# Design review: an antibody Fv against Mycolicibacterium fortuitum tryptophanase

Target, possibly one domain of the tryptophanase: MNRSLELSLAWDLVESATRYLSPETRAWLCAHIGAGELDTAIRTVLPRLAAHKAELPEGVVVGLQDWLRGYEGSA

Starting Fv: VH: QVQLQQSAAELARPGASVKMSCKASGYIFTGSDAHWVKQRPGQGLEWIGYILPEIGDAEYNQNFKDKTTLTADKSSSTAYMQLNSLTSEDSAVYYCARGGLLGRFEYWGQGTLVTVSA VL: DIVLTQSPASLAVSLGQRATISCRASESVKWVGFSLMNWFQQTPGQPPKLLIYGASKLESGVPARFSGSGSGTDFSLNIHPMEEDDTAMYFCQQGLIPPPTFGGGTKLEIK

The site is mostly helical. The heavy chain meets the target around T25, W28 and R48, and its CDR-H3 reaches L46, W67, L68 and Y71. The light chain lies along residues from L46 to E72. Binder residues are always marked heavy or light, unmarked residues are the target's, and numbering is sequential along each chain. All structures and outcomes here are computed, not measured.

## 1. Heavy I55V, heavy L102R and light F34Y

Heavy I55 rests against E24, T25 and W28, heavy L102 against L46, and light F34 against Q65 and L68. The takeaway for swapping in valine, arginine and tyrosine, respectively, is that predicted binding deteriorates sharply.

No reliable pose emerges. A charge beside hydrophobic L46 is a plausible cause, but this mutant cannot separate the three changes. The starting Fv remains the working design.

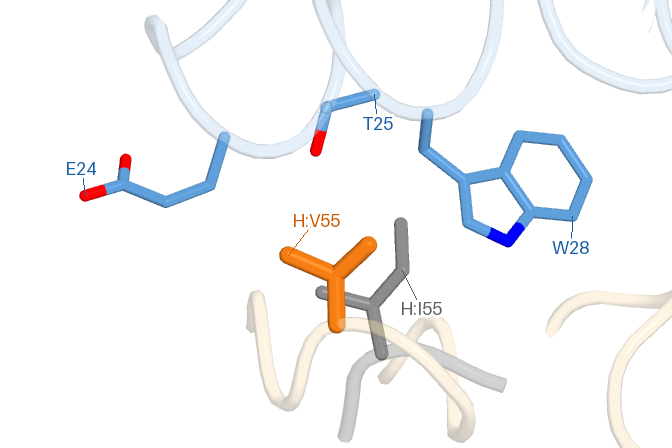
Heavy I55V beside E24, T25 and W28, with the old side chain gray, the new one orange and target residues blue. Each close-up shows one of several predicted models, with close polar atoms joined by dashes; only those that persist from model to model count as bonds in the text.

## 2. Heavy G103N

Heavy G103, in CDR-H3, has no lasting contact with the target. With asparagine here, the binder is likely on par with the working design.

The new side chain finds no partner either, and heavy L101 loses contact with L68 at no evident cost. Glycine stays.

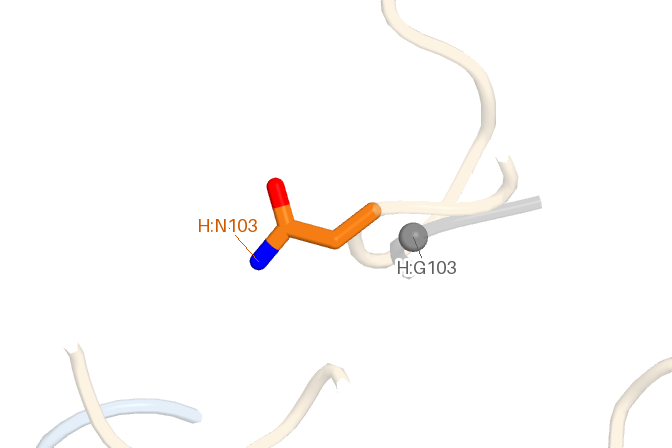
Heavy G103N, with no target residue close enough to draw.

## 3. Heavy Y27N, D33F and I55T

Here two CDR-H1 changes are examined with one in CDR-H2. Heavy Y27 and heavy D33 make no stable contact, while heavy I55 touches E24, T25 and W28. Predicted binding is enhanced.

Heavy F33 sits against P47, and heavy T55 keeps the isoleucine's neighbors while hydrogen bonding to T25. Heavy N27 remains unengaged. Nearby, heavy F29 gains R43, and heavy T30 gains W28 and T40. Both the ring and the hydroxyl may help, though neither is tested alone. All three changes enter the working design.

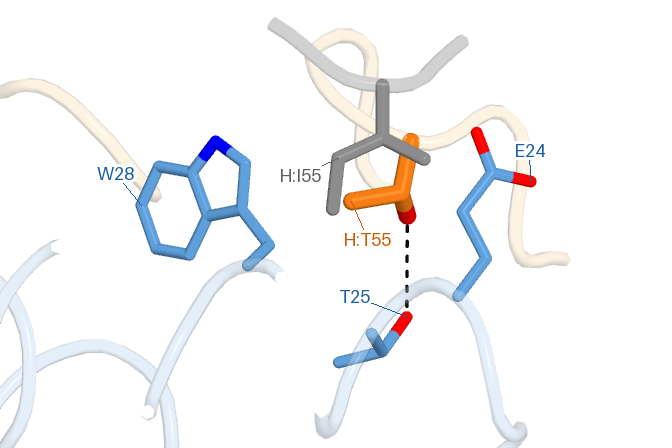
Heavy I55T beside E24, T25 and W28.

## 4. Light G33F and I97E

Light G33, in CDR-L1, only grazes Q65, and light I97, in CDR-L3, leans on K53. In the mutant with phenylalanine and glutamate, the modelled bond with the target is stronger than in the working design.

Light F33 covers V61, L64, Q65 and L68, and light E97 forms a salt bridge with K53. Light V32 trades V61 for L56, while light W31 gives up L64. Covering a largely hydrophobic helix face and pairing a charge are both credible gains, in unknown shares. Both changes carry forward.

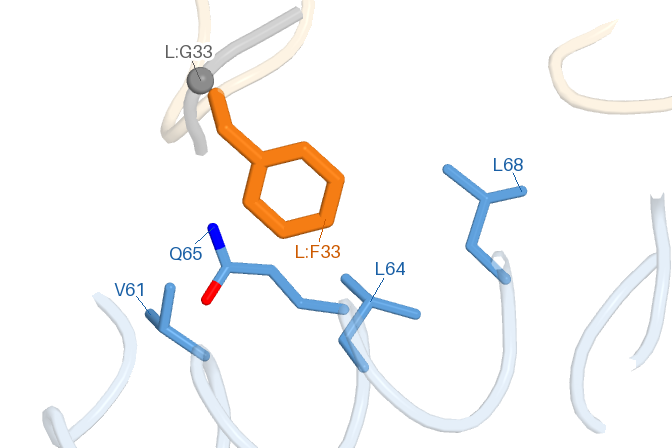
Light G33F beside V61, L64, Q65 and L68.

## 5. Heavy T30V, G31Y and R104Y

Heavy T30 touches W28 and T40, the heavy G31 backbone hydrogen bonds to T44, and heavy R104 forms a salt bridge with E72. In silico, the triple mutant's affinity declines relative to the working design.

None of the replacements holds a contact, and heavy L52 loses T44. Shedding these interactions probably explains the decline, although no single change can be blamed. The changes are dropped.

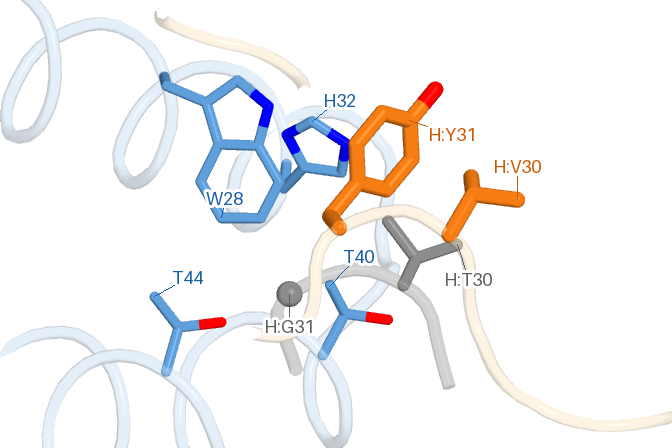
Heavy T30V and heavy G31Y near W28, H32, T40 and T44.

## 6. Heavy F29S

Heavy F29, in CDR-H1, lies against R43. The takeaway for serine here is that predicted binding holds steady.

Serine only brushes R43. Heavy G31 and heavy L52 lose their links to T44, and light V32 loses L56, suggesting that neither the ring nor these contacts contribute much at this stage. The working design keeps phenylalanine.

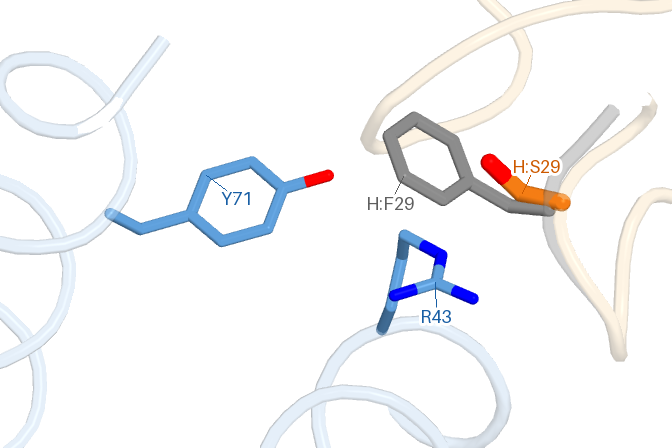
Heavy F29S near R43 and Y71.

## 7. Light P100L

Light P100, in CDR-L3, makes no persistent target contact. Leucine here likely gives a better binder than the working design.

The leucine does not engage the target either, but heavy L101 gains L46 and heavy L102 gains P47, while light V32 loses L56. The effect appears indirect, perhaps through the way the light chain supports CDR-H3. The change is kept.

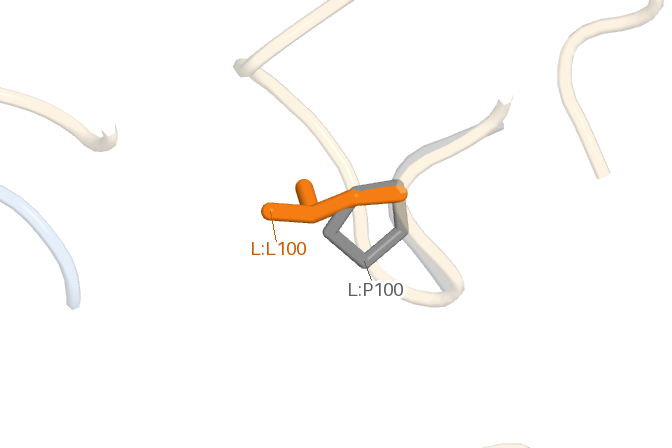
Light P100L, with no target residue within drawing range.

## 8. Heavy L102K

Here lysine is examined in place of heavy L102, which sits against L46 and P47. Computed binding is greatly diminished.

Lysine makes no stable contact, heavy L101 loses W67, and the CDR-H1 backbone hydrogen bonds to R43 and T44 disappear. This nonpolar patch probably cannot repay the cost of stripping water from a charge, which also fits the arginine in mutant 1. Leucine stays.

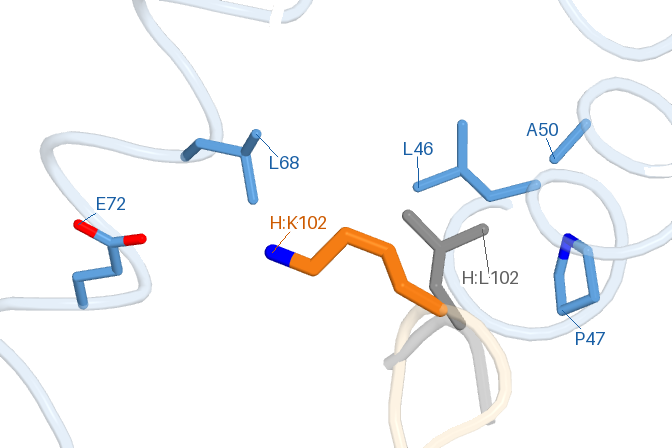
Heavy L102K near L46, P47, A50, L68 and E72.

## 9. Light W31V

Light W31, in CDR-L1, nestles among L46, L49, A50, K53 and L56 and hydrogen bonds to the A54 backbone. In the valine mutant, the predicted bond with the target is far weaker than in the working design.

The Fv can no longer be placed with confidence. Valine has neither the indole's broad surface nor its hydrogen bond donor, so the change probably removes an anchor. Tryptophan is retained.

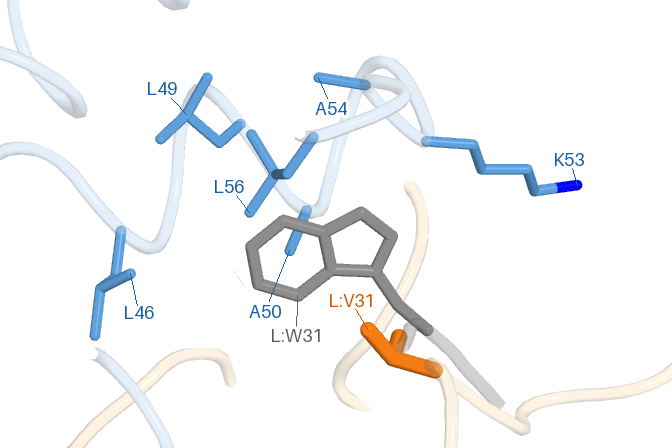
Light W31V, laid onto the working design's pose, with L46, L49, A50, K53, A54 and L56.

## 10. Heavy G99A

Heavy G99, at the start of CDR-H3, has no regular partner on the target. In silico, the alanine mutant's affinity improves over the working design.

Alanine also lacks a partner, but heavy L101 gains L68 and heavy L102 gains A50. The backbone hydrogen bond to R43 passes from heavy T30 to heavy I28, while heavy F29 loses R43 and heavy T30 loses T40. The methyl group may restrain CDR-H3 in a shape that seats its leucines better. The change joins the working design.

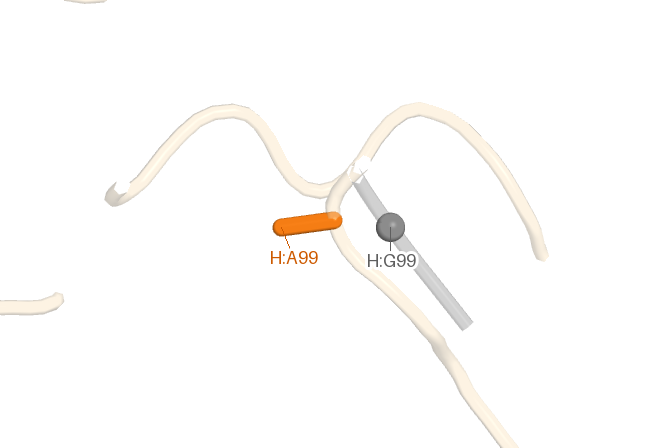
Heavy G99A, with no target residue near enough to show.

## 11. Heavy E59A, light F33L and light E97T

Heavy E59 and light E97 form salt bridges with R48 and K53, respectively, and light F33 spans V61, L64, Q65 and L68. The takeaway for replacing all three is that modelled binding deteriorates severely.

Heavy A59 has no steady partner, light L33 keeps only Q65, and light T97 merely skims A51 and K53. Two salt bridges and a hydrophobic cover vanish together, and any of these losses could matter. None of the changes is kept.

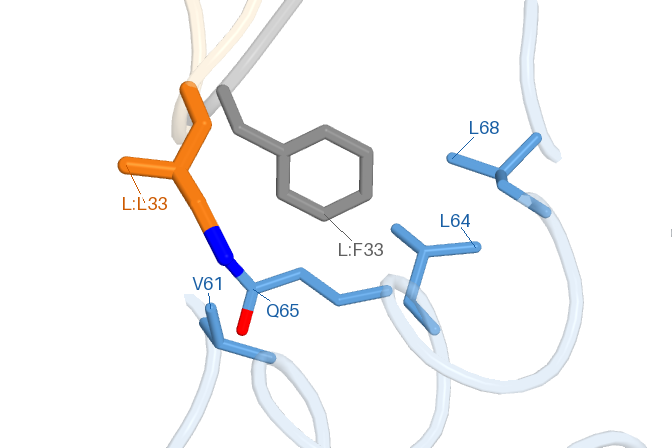
Light F33L beside V61, L64, Q65 and L68.

## 12. Heavy L52Y

Heavy L52, in CDR-H2, touches T44. Tyrosine here likely makes a poorer binder than the working design.

The ring keeps T44 and adds T25 and W28, and heavy E54 gains a hydrogen bond to W28. In CDR-H1, heavy F29 gains T40 and R43, but heavy T30 leaves W28 and the backbone bonds to R43 and T44 break. The extra bulk may displace that neighboring loop. Leucine stays.

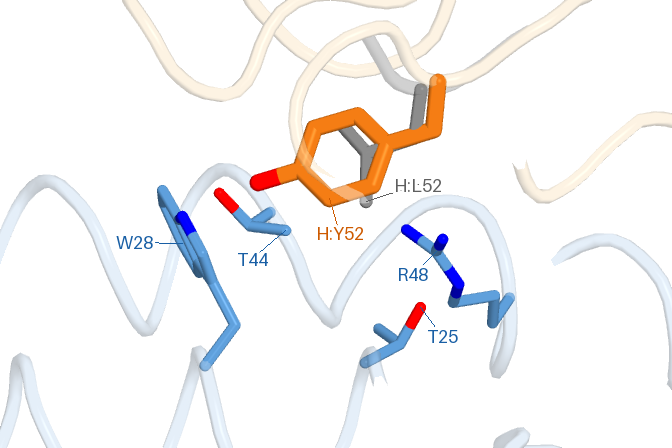
Heavy L52Y near T25, W28, T44 and R48.

## 13. Heavy E54L

Here leucine is examined at heavy E54, a CDR-H2 residue resting on W28. Predicted binding is diminished.

Leucine still touches W28, and heavy D57 gains a salt bridge with R48, but CDR-H1 exchanges the same contacts as in mutant 12. That rearrangement may be the cost, though the leucine's own contact does not explain it. Glutamate is retained.

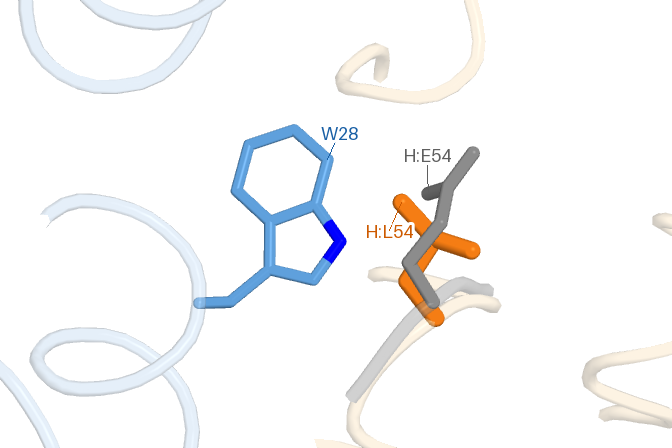
Heavy E54L beside W28.

## 14. Light F33D and L36F

Light F33 covers V61, L64, Q65 and L68, while light L36 just reaches A50. In the mutant with aspartate and phenylalanine, the bond with the target is expected to be weaker than in the working design.

Light D33 only grazes Q65. Light F36 settles on A50 and light W31 regains L64, but heavy L101 loses L68 and heavy L102 loses P47. A small acid facing a hydrophobic surface is the likelier culprit, though it is not isolated. Both changes are dropped.

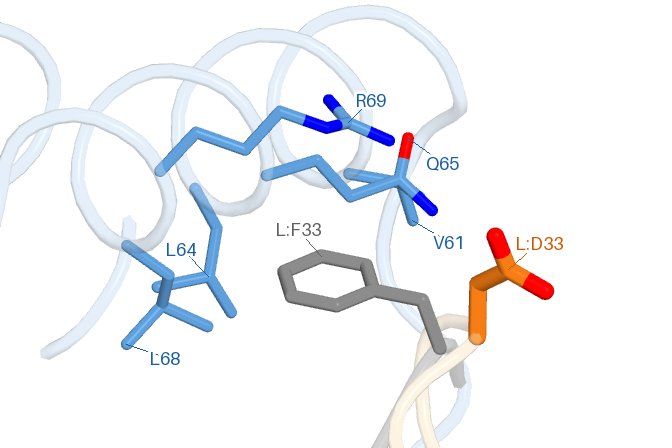
Light F33D near V61, L64, Q65, L68 and R69.

## 15. Light E97D

Light E97 forms a salt bridge with K53. In silico, the aspartate mutant's affinity is on par with the working design.

The shorter acid keeps the bridge, although light E27 loses its own to K53. One acidic partner for this lysine may be enough. Glutamate stays.

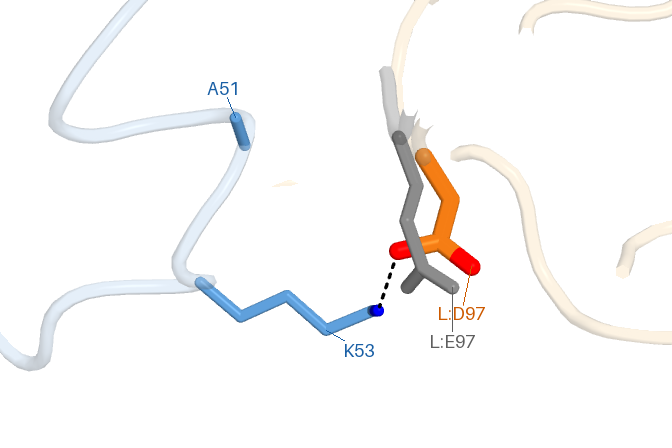
Light E97D near A51 and K53.

## 16. Heavy F33H

Heavy F33 lies against P47 and R48. The takeaway for histidine here is that computed binding is about unchanged.

Histidine touches T44 and hydrogen bonds to R48, whose salt bridge moves from heavy E59 to heavy D57. Heavy I28 loses its bond to R43. The new polar contacts plausibly offset what is lost. Phenylalanine is retained.

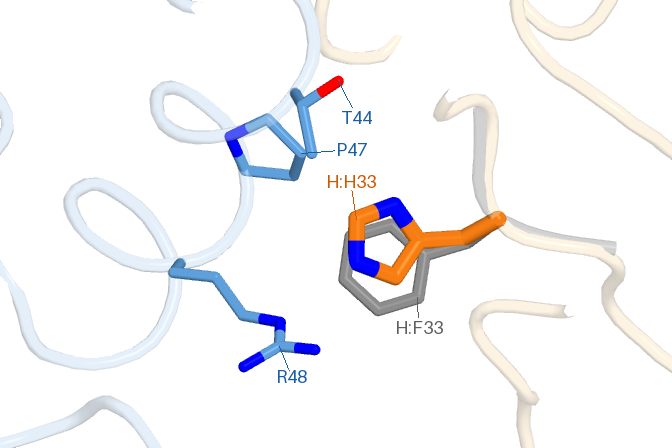
Heavy F33H near T44, P47 and R48.

## The final design and what the predictions favor

The best design overall is mutant 10, carrying heavy Y27N, D33F, I55T and G99A with light G33F, I97E and P100L. It is predicted to bind far better than the start, with a confidently modelled interface.

Final Fv: VH: QVQLQQSAAELARPGASVKMSCKASGNIFTGSFAHWVKQRPGQGLEWIGYILPETGDAEYNQNFKDKTTLTADKSSSTAYMQLNSLTSEDSAVYYCARAGLLGRFEYWGQGTLVTVSA VL: DIVLTQSPASLAVSLGQRATISCRASESVKWVFFSLMNWFQQTPGQPPKLLIYGASKLESGVPARFSGSGSGTDFSLNIHPMEEDDTAMYFCQQGLEPPLTFGGGTKLEIK

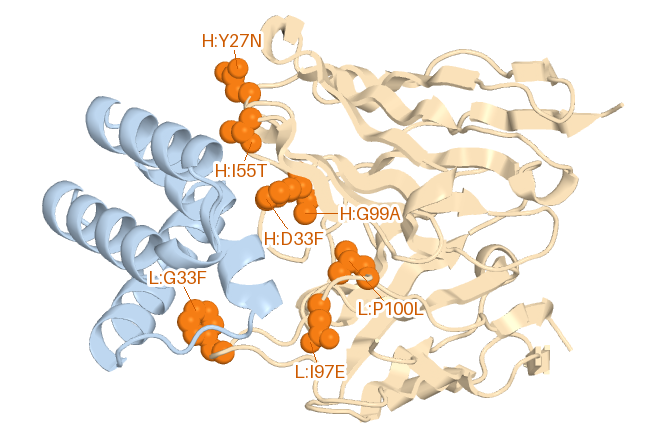
The final complex, with the target pale blue, the binder pale orange and side chains that differ from the start as orange spheres.

The predictions favor hydrophobic cover over the helices bearing L46 and L68. The clearest requirements are tryptophan at light 31 and a nonpolar residue such as leucine at heavy 102. Phenylalanine at light 33 also looks valuable, though it is only tested alongside other changes. Heavy A99 and light L100 appear to help indirectly by positioning CDR-H3.

Around that core, the predictions favor either acid at light 97 facing K53, and phenylalanine or histidine at heavy 33 near R48. Threonine at heavy 55 and an acidic partner for R48 fit well, on less direct evidence.

They argue against a positive charge at heavy 102, shrinking light W31 or light F33, tyrosine at heavy 52 and leucine at heavy 54. Added bulk or hydrophobicity near W28 brings no predicted gain in these mutants, even when the new side chain touches more of the target.